Engineer: The target is an S4 domain-containing protein from Tissierellia: MRLDKFLKVSRIIKRRTVAKDAVVNGFIKLNGNPAKPGSEVKLGDVISFESNRGNSKFVVIGLTQKDEAYVRMANENE

The starting nanobody, numbered sequentially along its chain, is: QVQLQESGGGLVQAGGSLRLSCAASGTLSDDSIMGWYRQAPGKQREWVAGILGYGITNYADFVKGRFTISRDNAKNTVFLQMNSLKPEDTAVYYCNRKPGAPGGEPGPWGKGTQVTVSS

Structure prediction before any mutation:
Amino acid sequence: MRLDKFLKVSRIIKRRTVAKDAVVNGFIKLNGNPAKPGSEVKLGDVISFESNRGNSKFVVIGLTQKDEAYVRMANENE
Amino acid sequence: QVQLQESGGGLVQAGGSLRLSCAASGTLSDDSIMGWYRQAPGKQREWVAGILGYGITNYADFVKGRFTISRDNAKNTVFLQMNSLKPEDTAVYYCNRKPGAPGGEPGPWGKGTQVTVSS
């Protein structure tokens, strides 16, 4: 799944056009690295970004609507 | 057109703090990306920090951990809290909407607000 789509379907970013712009502008990292809107998202990937309340770090645990969740919070060792 | 007005600059000693404000003349969309930029004499304007309407932020490496960008959508205002200021932070500071496309051009620039950090 494209990263920009994943950010939208996981509800990290409400609108896909904003998700695409956020990735292009370096707001979002994939596995600790800068990413492209079309970067492929796989199970076990780590999505991270900074927010007003500190850094956020999510592990990809689902890629379809039938999964109970798309992400979980990363733990201290991830 | 939405107009942006910077304020809050001034003279401060190294190690001090300042809070910059960027007031918009109209509504800033929740989907907009807003940024702070700075330009020192004889240098190119450089990006400092950015914020989405959702509170997701990004910082240039040279200010990370010292500056905090925030946004009050109800007041159509963006802020830059600057702590642990260094003489190298001396510049005119500008806010602007970041274009939504890769490599997009900067929008119209305001007058900016002067920040001067003495050693």

Analyst: Every structure and binding outcome here is predicted, not measured.

Engineer: G50F in the binder: keep or toss, binding-wise?

Analyst: Toss; predicted binding is far worse than for the starting design, our template. G50 in CDR2 only grazes target F27, and with phenylalanine no reliable bound arrangement emerges. There may be no room for a ring there.

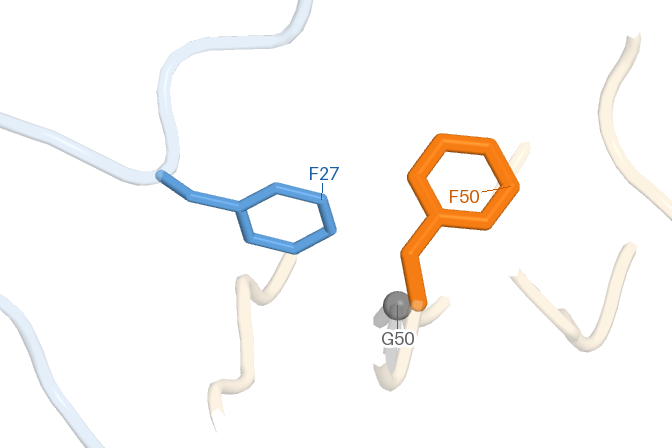
G50F beside target F27, with the old residue in gray, the new one in orange and the target in blue. In every panel, a dashed line is a polar contact in that particular model; the text goes by what most predictions agree on, which may be fewer bonds.

Engineer: Could K98H weaken the interaction with the target?

Analyst: Yes, it is predicted to. K98 in CDR3 hydrogen-bonds to target N25 and rests against it. The candidate's placement is uncertain, but the shorter, stiffer histidine may meet N25 less comfortably.

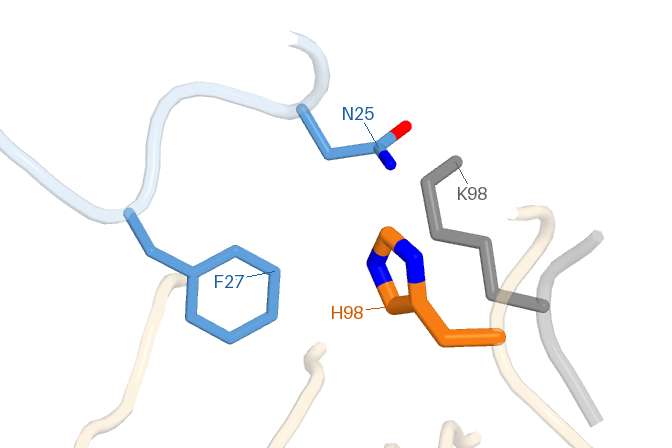
K98H with target N25 and F27.

Engineer: I'd welcome your opinion on whether G100R pushes affinity up or down.

Analyst: Down, by the prediction. G100 in CDR3 just brushes target D21. Arginine could in principle pair with that acid, but no dependable complex appears. The loop may tolerate the bulk poorly.

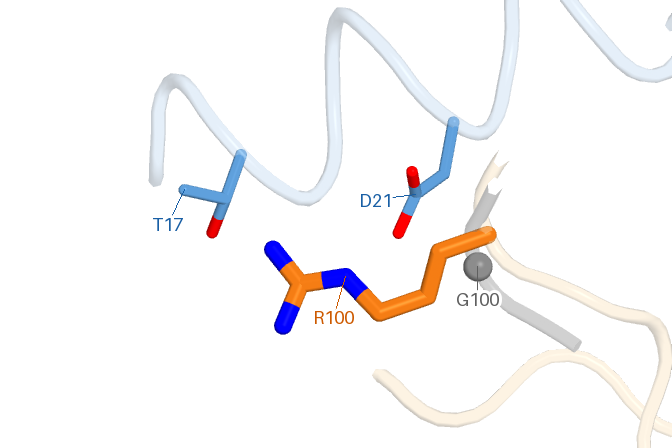
G100R with target T17 and D21.

Engineer: If the N58W variant were made, would it lose grip on the target?

Analyst: Yes, its modelled grip loosens greatly. N58 in CDR2 hydrogen-bonds to the target backbone at N25 and G26 and lies against target F27. Tryptophan leaves the binding mode unresolved, plausibly because its large ring cannot reproduce the small amide's fit.

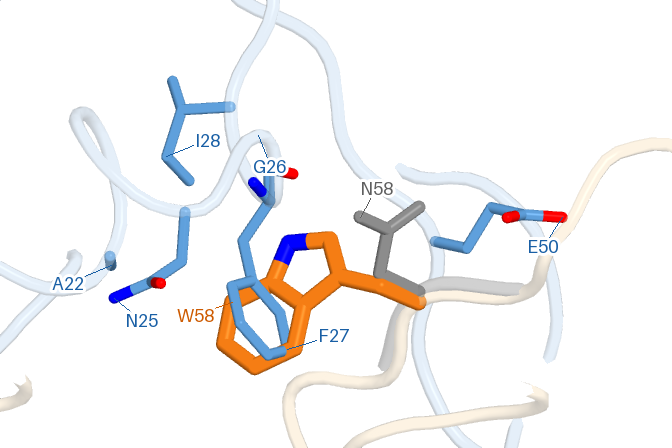
N58W overlaid on the template's pose, with target N25, G26, F27 and E50.

Engineer: I56K together with Y59K: keep or toss?

Analyst: Toss; computed binding falls sharply, and the candidate has no clear placement. In CDR2, I56 sits against target I13, F27 and F49, while Y59 only skims target E50. Putting a charge into that hydrophobic patch is the likelier problem, though the mutations are not separated.

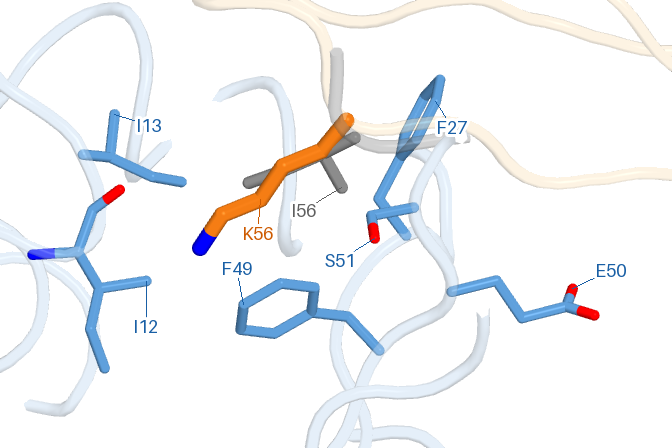
I56K overlaid on the template's pose, with target I13, F27 and F49.

Engineer: Could I51P weaken the interaction?

Analyst: Yes, severely, in the prediction. I51 in CDR2 has only marginal contact with target F27 and N52, yet proline gives no trustworthy complex. It removes a backbone NH and restricts the chain, so it may distort the strand that supports the contacting residues.

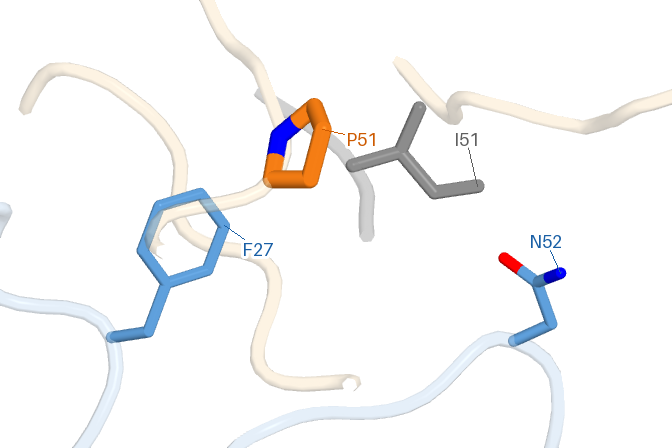
I51P overlaid on the template's pose, with target F27 and N52.

Engineer: Does S32Y with G55D push affinity up or down?

Analyst: Neither, it seems; predicted binding is about the same, so the template stays. Binder position 32 in CDR1 has no lasting target contact either way. In CDR2, D55 keeps glycine's backbone hydrogen bond with target N52 and adds a salt bridge to target R53. Binder L52 gains contact with target V18, but binder Y54 leaves target I13 and K14. Gains and losses may cancel.

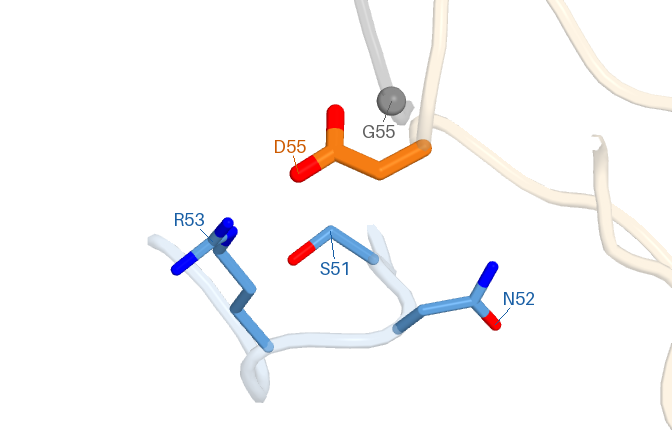
G55D with target S51, N52 and R53.

Engineer: If the G55E variant were made, would it lose grip?

Analyst: No, its predicted grip tightens, and it becomes the template. E55 keeps the backbone bond with target N52 and forms a salt bridge with target R53. Binder Y54 gains a backbone hydrogen bond to N52 while leaving target I13 and K14, and binder D31 loses its packing against target R15. The previous candidate also reaches R53, so the bridge may not be the whole explanation; the new Y54 bond may contribute.

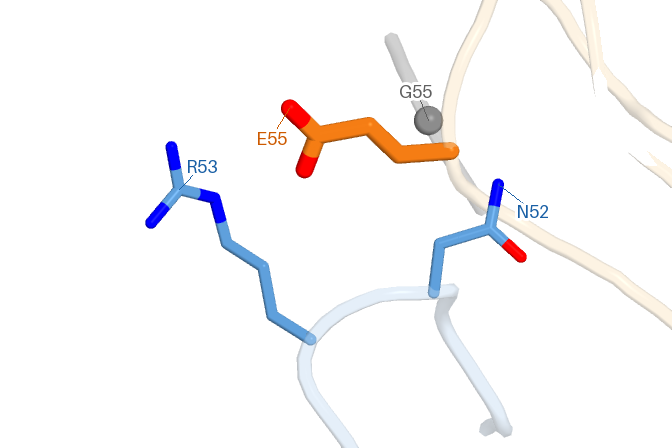
G55E with target N52 and R53.

Engineer: L52Y plus E55N: keep or toss?

Analyst: Toss; expected binding is much worse, with no convincing bound structure. In the template's CDR2, L52 nestles against target V18, A22 and F27, and E55 engages target N52 and R53. Tyrosine may crowd the first site, and asparagine lacks the charge for the salt bridge. Either or both could be responsible.

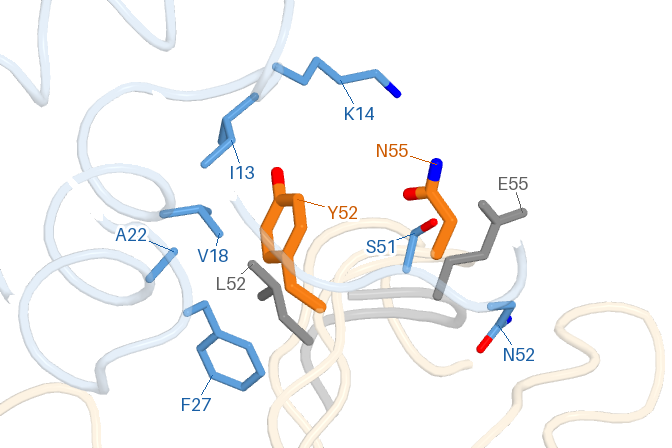
L52Y and E55N with target V18, A22, F27 and N52.

Engineer: Could N58R weaken the interaction?

Analyst: Yes, the prediction is weaker binding. Like N58 in this template, R58 hydrogen-bonds to the backbone of target G26 and leans on target F27, and it adds packing against G26. Those contacts do not explain the decline.

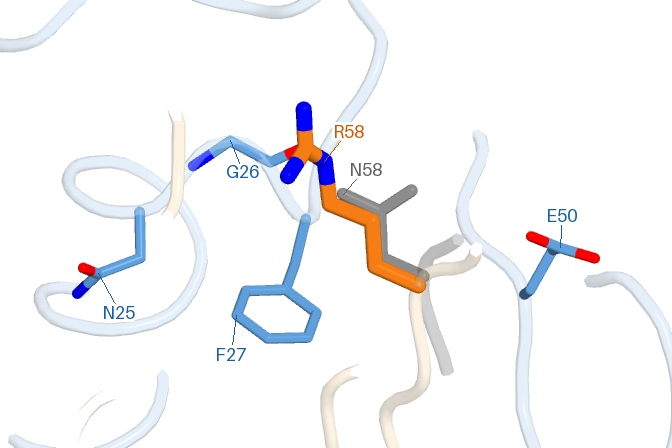
N58R with target N25, G26, F27 and E50.

Engineer: Which way does K98I push affinity, in your opinion?

Analyst: Up, as modelled, so it joins G55E in the template. By now binder K98 makes only glancing contact with target N25. Isoleucine settles against target N25 and F27, and its CDR3 neighbour P99 gains a backbone hydrogen bond to N25. Given the histidine result, a branched aliphatic side chain seems to suit this edge of the target's phenyl ring better than a polar one.

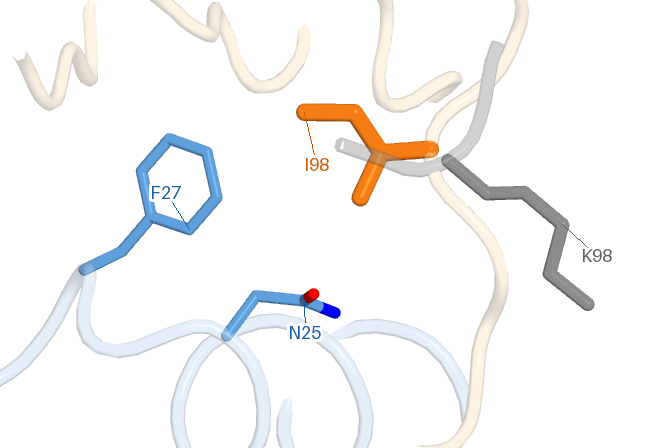
K98I with target N25 and F27.

Engineer: Would a G50N variant lose its hold on the target?

Analyst: Yes, its computed hold is far looser. Binder G50 still lies at the fringe of target F27, and the asparagine candidate cannot be placed reliably. With both an aromatic and a smaller polar residue faring badly, I infer that the position needs the space glycine leaves.

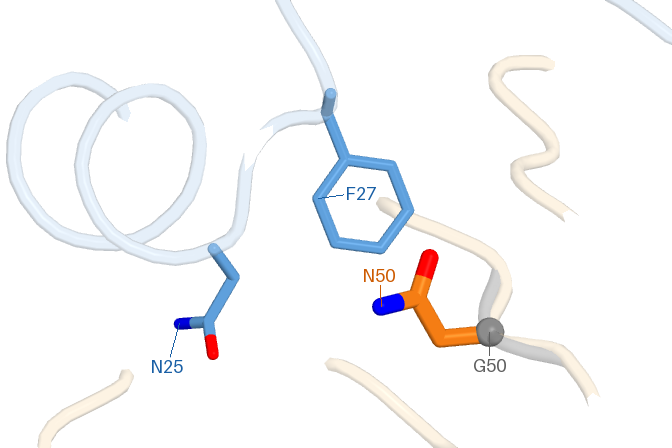
G50N overlaid on the template's pose, with target N25 and F27.

Engineer: S32A with G104R: keep or toss?

Analyst: Keep; predicted binding improves, and both enter the template. Neither position 32 in CDR1 nor 104 in CDR3 touches the target consistently, before or after. The salt bridge from framework K64 to target E50, present in the starting design, returns. The effect may be indirect, and neither mutation can take the credit alone.

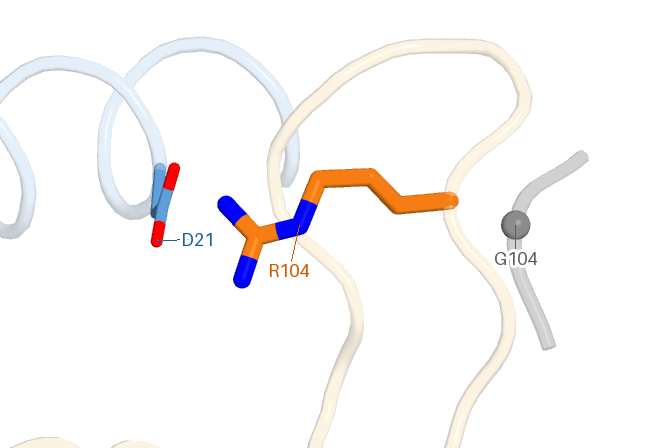
G104R with target D21.

Engineer: Could I51W weaken the interaction?

Analyst: Yes, a large loss is expected. Binder I51 scarcely meets target F27 and N52, but tryptophan, like proline, leaves the complex ill defined. Isoleucine may matter mainly for holding CDR2 in shape.

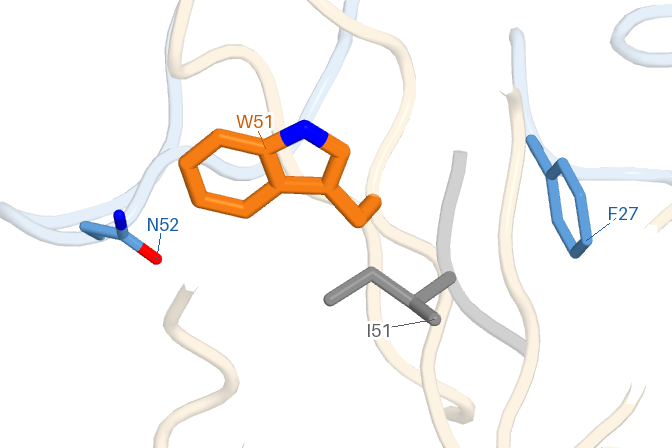
I51W with target F27 and N52.

Engineer: What is your view of L52R: affinity up or down?

Analyst: Far down, in the prediction. Binder L52 now rests on V18 in the target's helix, and arginine yields no credible docking. A long, charged side chain probably suits that nonpolar surface poorly, and nearby target K14 and R15 could repel it.

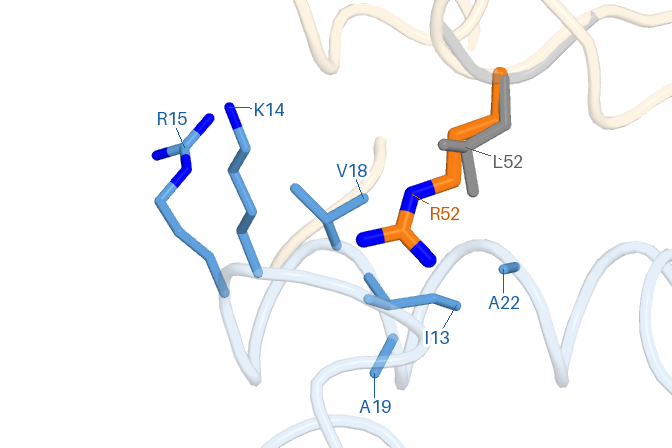
L52R overlaid on the template's pose, with target K14, R15, V18 and A22.

Engineer: If I51S and I56F were made together, would the binder lose grip?

Analyst: Yes, its modelled grip loosens. Binder F56 keeps isoleucine's contacts with target F27 and F49 and adds target I13 and I28, while binder S51 grazes only F27. Binder L52 also gains target A22 and F27. However, binder Y54 and E55 lose their backbone bonds to target N52, and binder I33 loses target V18. The extra packing apparently fails to repay these losses, though which mutation causes them is unclear.

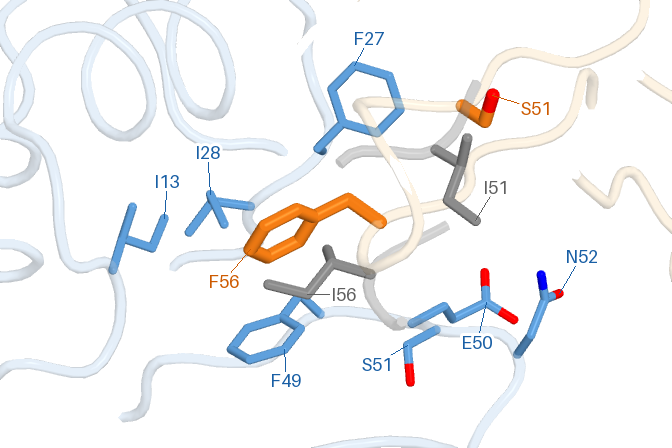
I56F and I51S with target I13, F27, I28, F49 and N52.

Engineer: L52I and G100D: keep or toss?

Analyst: Toss; computed binding worsens. Binder position 52 trades target V18 for A22 and F27. Binder G100 lightly touches target D21, V24 and N25, whereas aspartate brushes only V24 and N25. Losing the V18 contact or bringing an acid near D21 might be the cost.

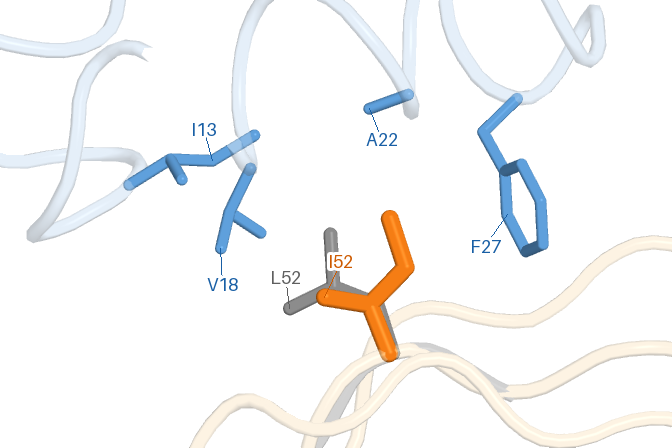
L52I with target I13, V18, A22 and F27.

Engineer: Could D31M with E55Y weaken the interaction?

Analyst: Yes, it is predicted to be far weaker, with no settled binding mode. D31 in CDR1 forms a salt bridge with target R15 and contacts target V18; methionine cannot supply that charge. Binder E55 now shows only its backbone bond with target N52, which a bulky tyrosine might disturb. Their separate effects are unknown.

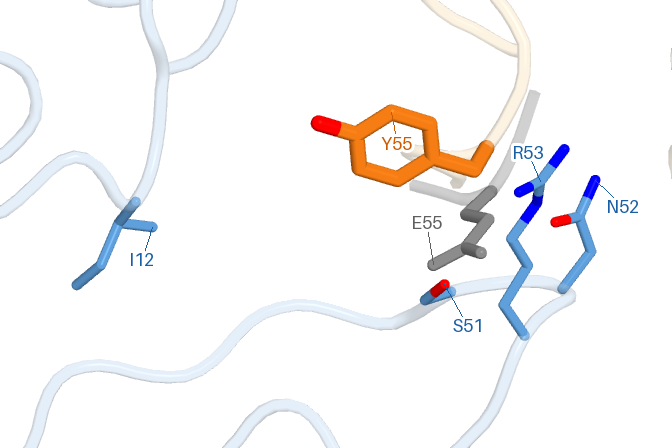
E55Y with target I12, S51, N52 and R53.

Engineer: Would you say E55D with G100V moves affinity up or down?

Analyst: Down, as computed. Binder D55 preserves the backbone bond with target N52. Binder V100 presses against target D21, which glycine only skims, but binder P99 loses its backbone bond to target N25. Valine may reshape CDR3 unfavorably, although the shorter acid at 55 could also contribute.

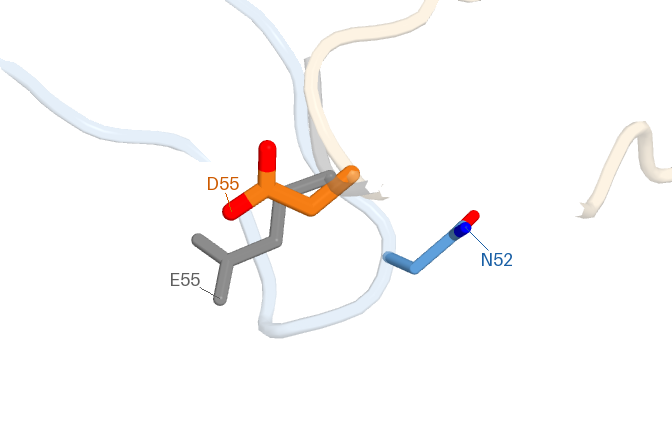
E55D with target N52.

Engineer: Which design comes out best overall?

Analyst: The template carrying S32A, G55E, K98I and G104R. Its predicted binding is far better than the starting design's, and its interface is modelled with confidence. Its sequence is: QVQLQESGGGLVQAGGSLRLSCAASGTLSDDAIMGWYRQAPGKQREWVAGILGYEITNYADFVKGRFTISRDNAKNTVFLQMNSLKPEDTAVYYCNRIPGAPGREPGPWGKGTQVTVSS

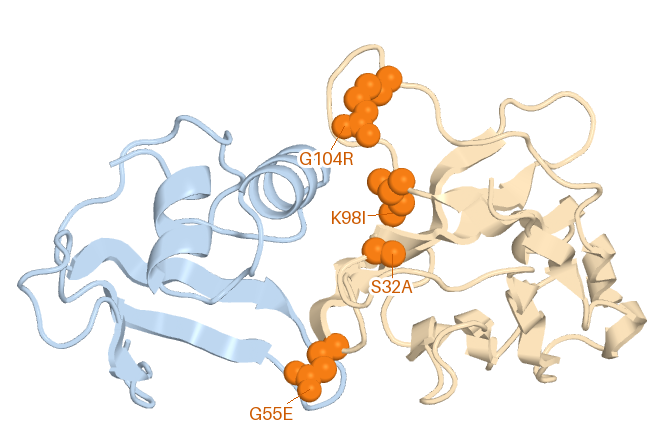
The whole final complex, with the target in pale blue, the binder in pale orange and the side chains that differ from the start as orange spheres.

Engineer: What does this target want from a binder?

Analyst: The predictions favor medium-sized aliphatic side chains around target F27 and the adjoining helix. Binder I33 covers target V18, D21, A22 and F27, and binder L52 meets V18. Binder I56 lies on target F27 and F49, and binder I98 on target N25 and F27.

They also favor hydrogen bonds involving the backbone around that patch. The main chain of binder Y54 and E55 bonds to target N52, that of binder T57 to target E50, and that of binder P99 to target N25. The small amide of binder N58 reaches the target backbone at N25 and G26. Complementary charges complete the interface, with binder D31 facing target R15 and binder K64 facing target E50. Glutamate is preferred at binder position 55, although its bridge to target R53 does not persist, and binder A32 and R104 are supported only as a pair.

Within the binder, the predictions favor keeping G50, I51 and probably G100, however little they touch the target. They argue against large replacements for N58, arginine at 52 and histidine at 98, and, less certainly because the mutations come in pairs, against tyrosine at 52, lysine at 56 and removing the acid at 31. They also disfavor added packing that comes at the expense of backbone hydrogen bonds.